Client: The target is a RusA family crossover junction endodeoxyribonuclease from the Bacillus cereus group.

Target sequence: MVRHFVVPGRAQAKQRPRLYRGVAYTPQATKDYEAKMRNEYVEAYENEDPLQGDLTVTVRVYFNKKNHGDLDNYVKTLDGLNKVAWVDDKQIKEIHAFLVIDKTVEERMEITISPLQ

Starting nanobody: QVQLVESGGGLVQAGGSLRLSCAASRRGVVILDIAWFRQAPGKEREFVAKINVALGTTTYGDSVKGRFTISRDKGKNTVYLQMDSLKPEDTAVYYCAADVNNDDGVSEKDFDYWGQGTQVTVSS

Modelled complex:
Amino acid sequence: MVRHFVVPGRAQAKQRPRLYRGVAYTPQATKDYEAKMRNEYVEAYENEDPLQGDLTVTVRVYFNKKNHGDLDNYVKTLDGLNKVAWVDDKQIKEIHAFLVIDKTVEERMEITISPLQ
Amino acid sequence: QVQLVESGGGLVQAGGSLRLSCAASRRGVVILDIAWFRQAPGKEREFVAKINVALGTTTYGDSVKGRFTISRDKGKNTVYLQMDSLKPEDTAVYYCAADVNNDDGVSEKDFDYWGQGTQVTVSS
Repeated sequence: MVRHFVVPGRAQAKQRPRLYRGVAYTPQATKDYEAKMRNEYVEAYENEDPLQGDLTVTVRVYFNKKNHGDLDNYVKTLDGLNKVAWVDDKQIKEIHAFLVIDKTVEERMEITISPLQ
Repeated sequence: QVQLVESGGGLVQAGGSLRLSCAASRRGVVILDIAWFRQAPGKEREFVAKINVALGTTTYGDSVKGRFTISRDKGKNTVYLQMDSLKPEDTAVYYCAADVNNDDGVSEKDFDYWGQGTQVTVSS
């Protein structure tokens, strides 16, 4: 089954773990964005089971200015859907990702999850 | 915000059974895992069992494996701990805990929200 949802607002690139007093941690901005993504997904598909089988994911990240980060770091935020939208990240066999810059758009991330053909 | 309310504790004879409930309510936050921990007097809090809310997959502590079963009511965010073959050493305050930050683990630090606990007492 195809599932589609939108995360409104400016996307947050997934940050690398940082060290504090020798202990690695994930920065809060990364955790907050992944939590936001989970909330939007669950609101759209609250009663649906996690997807089974091999998947393809399409991601469109919209910015209205050229001051965005690297596309691959936005794609990594999909880790936040692990064990929620699908059983295991290993199910994702294809990712199609697009960075869209257009002065007239609402900044957002659009995510479509489909069975692999 | 997450609120967790435990119920079902009480006094039971050794060999008996109890079923604990954890009623979870949330606002603006997705709960990933719900776990049970327990703490006996004078001891550190011990992991008992964990369930992934979406998948239903479970993890058990070694001391309860085979005797306790964690389960969920899939649409209501209620998690249960069925405790069978109870022993006096199972006597403790049982706490429900929730992970909302994808901290995959079974340590106390991996859980962000905690209930107030329910007492389980197993008499010999």

Consultant: Every structure and binding outcome here is a computational prediction, not a measurement.

Client: What does L55M do in the nanobody's CDR2?

Consultant: Computed binding goes down. L55 rests against the target's P50, K83 and V87. Flexible methionine may fit there less well, but the mutant cannot be placed reliably, so its contacts are unknown.

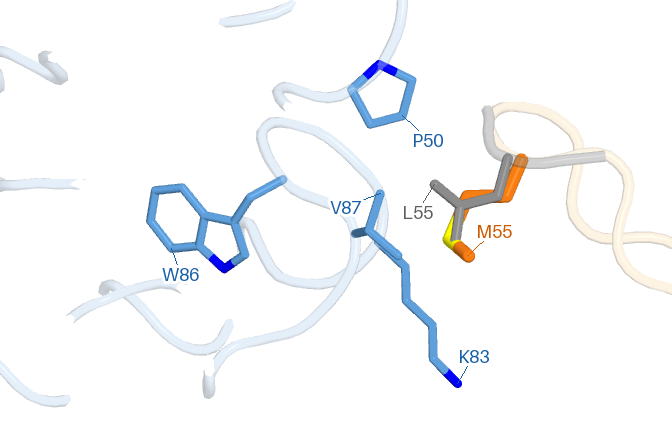
L55M is shown with the old side chain gray, the new one orange, and target residues P50, K83, W86 and V87 blue. Only one of the repeated predictions is pictured each time, with dashes for its possible hydrogen bonds; the text counts only contacts that most of the models share.

Client: And V30F, in CDR1?

Consultant: It scores below the parent sequence. V30 nestles against the target's R38, N39 and V42. A phenyl ring may be too bulky for that helical surface, though there is no dependable pose to confirm it.

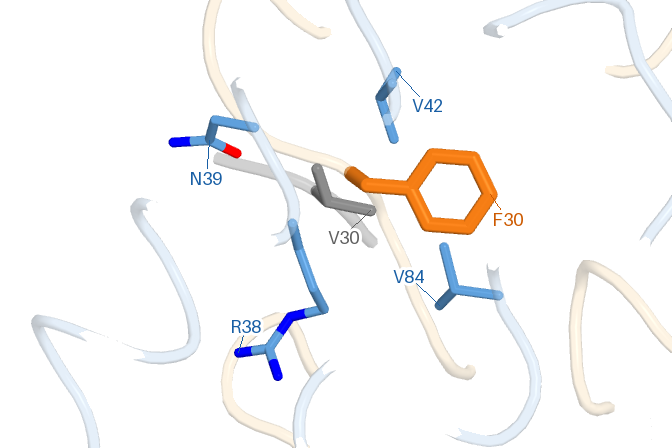
V30F is shown beside target residues R38, N39, V42 and V84.

Client: What about D103W with D104E, in CDR3?

Consultant: The pair is expected to hurt. D103 only grazes the target's K31, while D104 forms a salt bridge with its K83. The mutant's placement is uncertain, and neither change can be blamed alone.

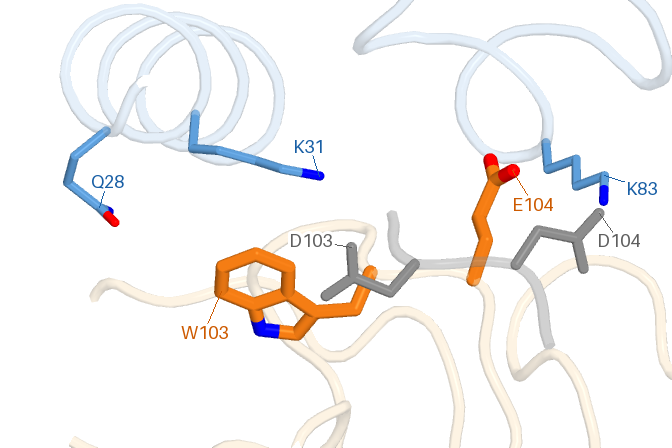
D103W and D104E appear with target residues Q28, K31 and K83.

Client: How about A54R with L55A, in CDR2?

Consultant: Computed binding goes up, and this becomes the parent sequence. A54 hardly reaches the target, whereas R54 lies against its V84 and hydrogen-bonds to the backbone of Y45, E46, E48 and V84. Arginine's long reach and branched, hydrogen-donating tip suit such a cluster of carbonyls. A55 gives up most of leucine's packing, and the binder's N52 now meets target K83. This mutant alone cannot divide the credit between the changes.

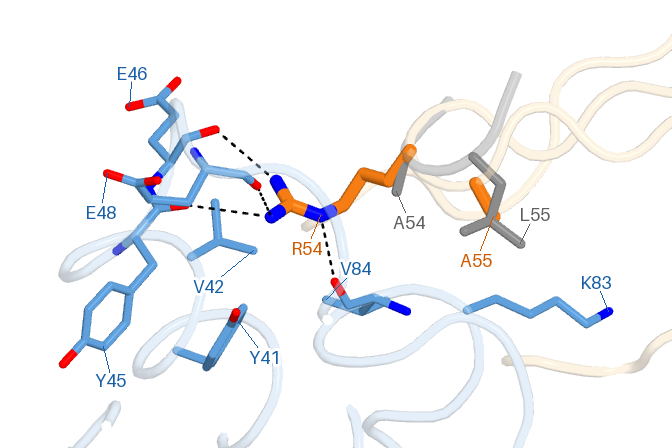
A54R and L55A appear with target residues Y45, E46, E48, K83 and V84.

Client: What happens with V30L?

Consultant: The modelled interaction gets weaker. Leucine still touches the target's R38 and V42, but packing on N39 disappears, as do the hydrogen bonds to N39 from the binder's backbone at positions 28 and 30. The longer side chain probably nudges the loop off the helix.

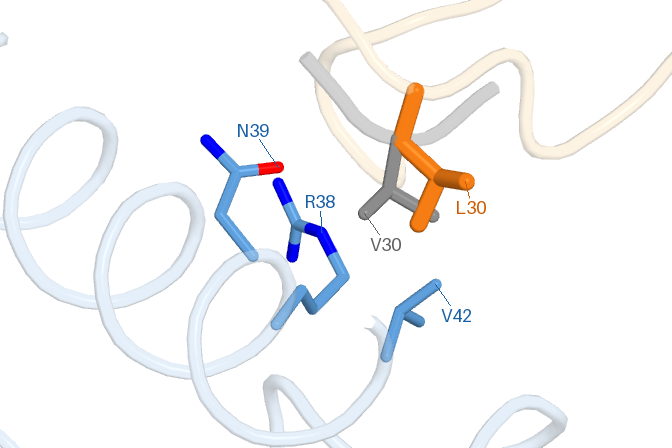
V30L is shown against target residues R38, N39 and V42.

Client: And V30G together with L32I?

Consultant: That scores far below the parent sequence, with no trustworthy pose. Glycine removes the side chain lying on the target's R38, N39 and V42 and may loosen the loop, while isoleucine reshapes another contact with R38. Either change could be responsible.

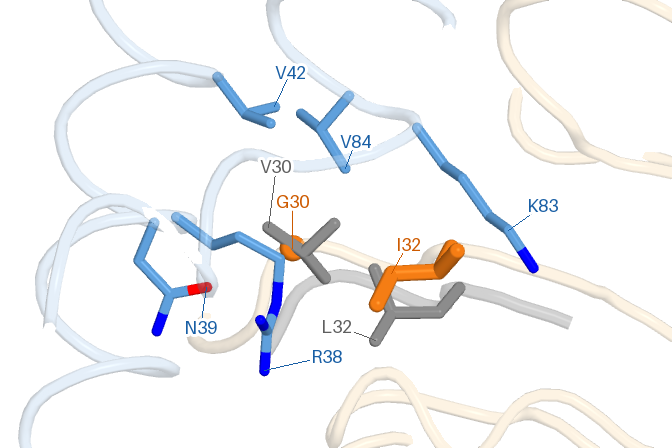
V30G and L32I appear with target residues R38, N39, V42, K83 and V84.

Client: What does N52A do in CDR2?

Consultant: The predicted effect is positive, so the change is kept. Alanine sits against target K83 just as asparagine does, and the binder's V30 loses its packing on N39. These contacts don't explain the gain.

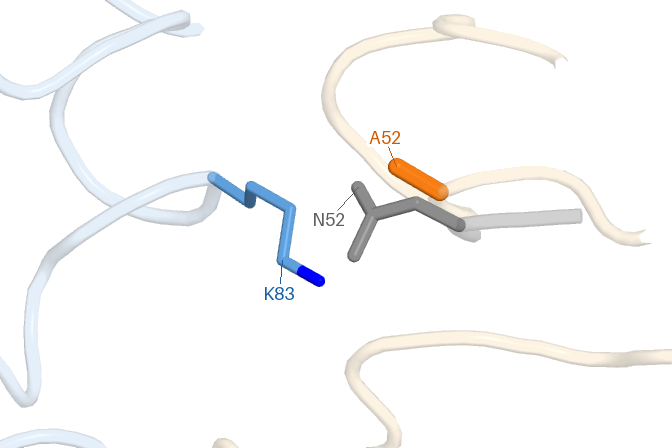
N52A is shown next to target residue K83.

Client: How does L32V fare in CDR1?

Consultant: The modelled interaction gets stronger, and V32 joins the parent sequence. Leucine touches only the target's R38, but valine also meets K83 and V84. The binder's V30 regains its packing on N39, and its N102 hydrogen-bonds to the backbone of target N82. A shorter side chain may let the loops settle closer.

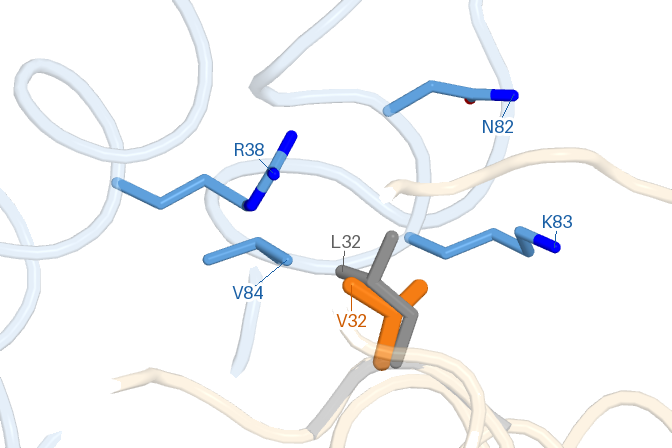
L32V is shown among target residues R38, N82, K83 and V84.

Client: What about A52L?

Consultant: Computed binding drops sharply. Leucine still contacts target K83, and the binder's R54 picks up P50, but V32 loses target R38 and A55 loses K83 and V87. Since alanine also outdoes asparagine, I infer that bulk here keeps neighbouring residues from seating.

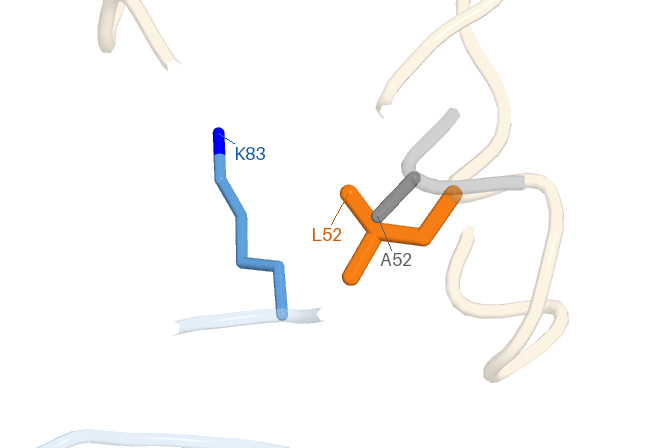
A52L is shown beside target residue K83.

Client: And R26K, in CDR1?

Consultant: The predicted effect is about neutral, and the parent sequence stays. R26 forms a salt bridge with target E46, whereas lysine makes no lasting contact. That bridge apparently contributes little.

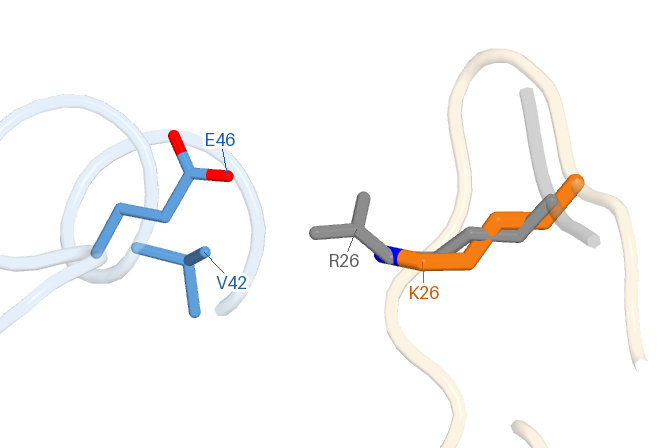
R26K appears with target residues V42 and E46.

Client: What does V100D do in CDR3?

Consultant: It is expected to hurt. The binder's backbone here still hydrogen-bonds to target R38, but V32 loses target V84, and N102 loses its bond to N82. A charged group replacing a nonpolar one may unsettle the loops.

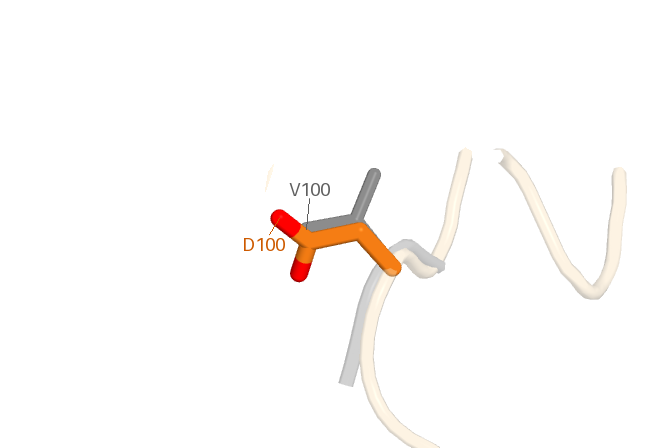
V100D is shown with no target residue close enough to draw.

Client: How about R54S?

Consultant: The mutant scores below the parent sequence. Serine touches target P50 but seems too short for arginine's bonds to the backbone of Y45, E46, E48 and V84, which all vanish.

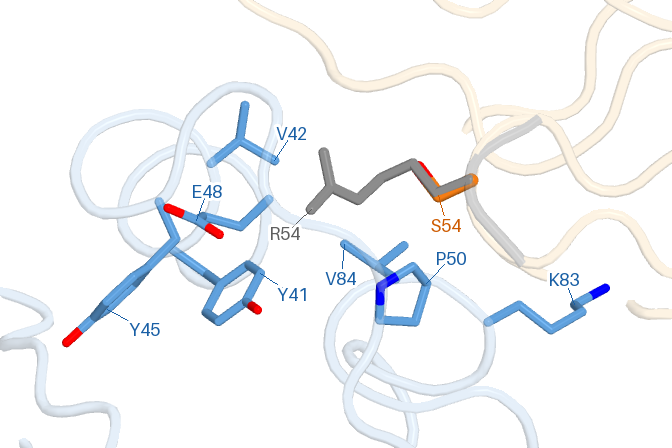
R54S appears with target residues Y45, E48, P50 and V84.

Client: And R54H?

Consultant: The predicted effect is negative. Histidine keeps the packing on target V84 but makes none of those backbone bonds. Taken with serine, this suggests that arginine's hydrogen bonding is what matters here.

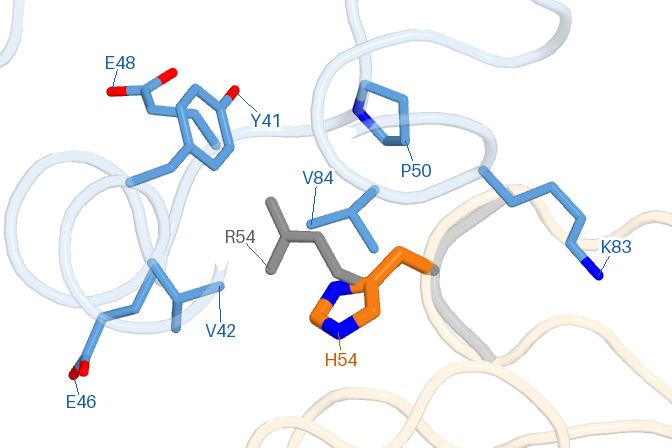
R54H appears with target residues E46, E48, P50 and V84.

Client: What happens with V100P?

Consultant: Computed binding is essentially unchanged, so valine stays. The backbone bond to target R38 survives, presumably through the carbonyl, since proline has no amide hydrogen. The binder's N102 gains packing on N82 and its D103 backbone bonds to K83, while V32 loses target V84 and N101 loses K31. The gains and losses may cancel.

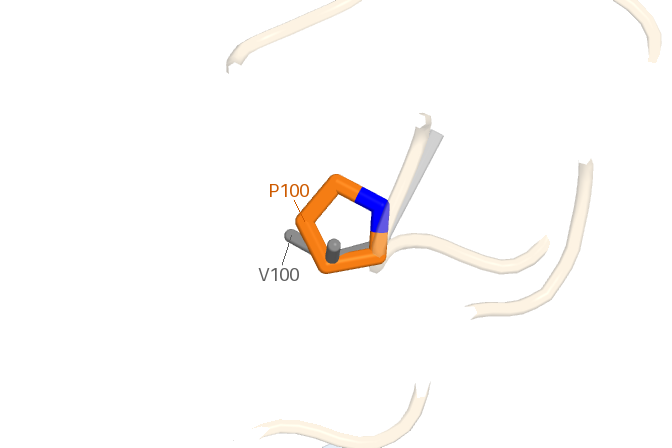
V100P is shown without target residues, as none lies near enough.

Client: What about V30Y with D104S?

Consultant: The modelled interaction gets much weaker. Tyrosine lies on the target's V42 and V84, giving up R38 and N39, and the binder's R54 gains P50 but loses its bond to E46. D104 only brushes target K83 in the parent sequence, and serine finds no steady partner. Tyrosine is a plausible culprit given V30F, but this pair doesn't isolate it.

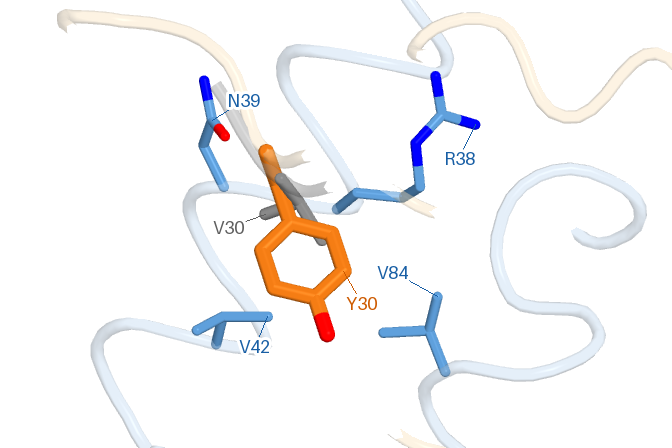
V30Y is shown with target residues R38, N39, V42 and V84.

Client: Which design comes out best overall?

Consultant: The one carrying L32V, N52A, A54R and L55A. It scores far above the start, and its interface is predicted with confidence.

Final sequence: QVQLVESGGGLVQAGGSLRLSCAASRRGVVIVDIAWFRQAPGKEREFVAKIAVRAGTTTYGDSVKGRFTISRDKGKNTVYLQMDSLKPEDTAVYYCAADVNNDDGVSEKDFDYWGQGTQVTVSS

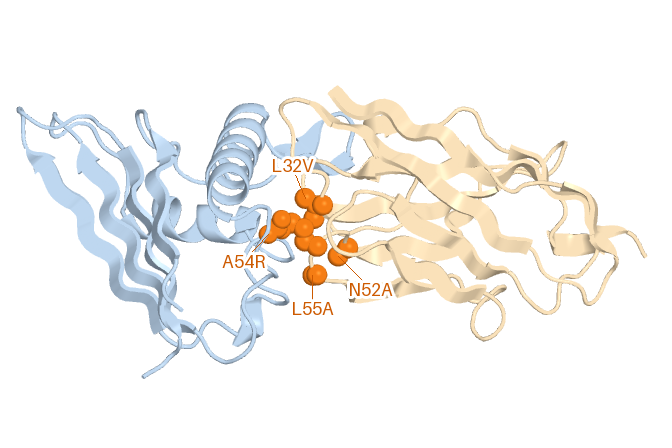
The whole final complex is shown with the target pale blue, the binder pale orange, and side chains that differ from the start as orange spheres.

Client: So what does this target want from a binder?

Consultant: The predictions favor compact nonpolar side chains in CDR1: valine at 30 against the target's helical R38, N39 and V42, and valine at 32 spanning R38, K83 and V84. In CDR2 they favor arginine at 54, reaching the target backbone at Y45, E46, E48 and V84, and a small alanine at 52 against K83. Alanine at 55 is compatible, though its own contribution is unknown.

Around these, the binder's D33 and K74 form salt bridges with target K83 and D49 respectively, and N102 bonds to N82 and K83, though no mutant tests those positions. Position 26 tolerates lysine, and position 100 proline. The predictions argue against larger side chains at 30, 32 or 52, serine or histidine at 54, methionine in place of leucine at 55, and aspartate at 100.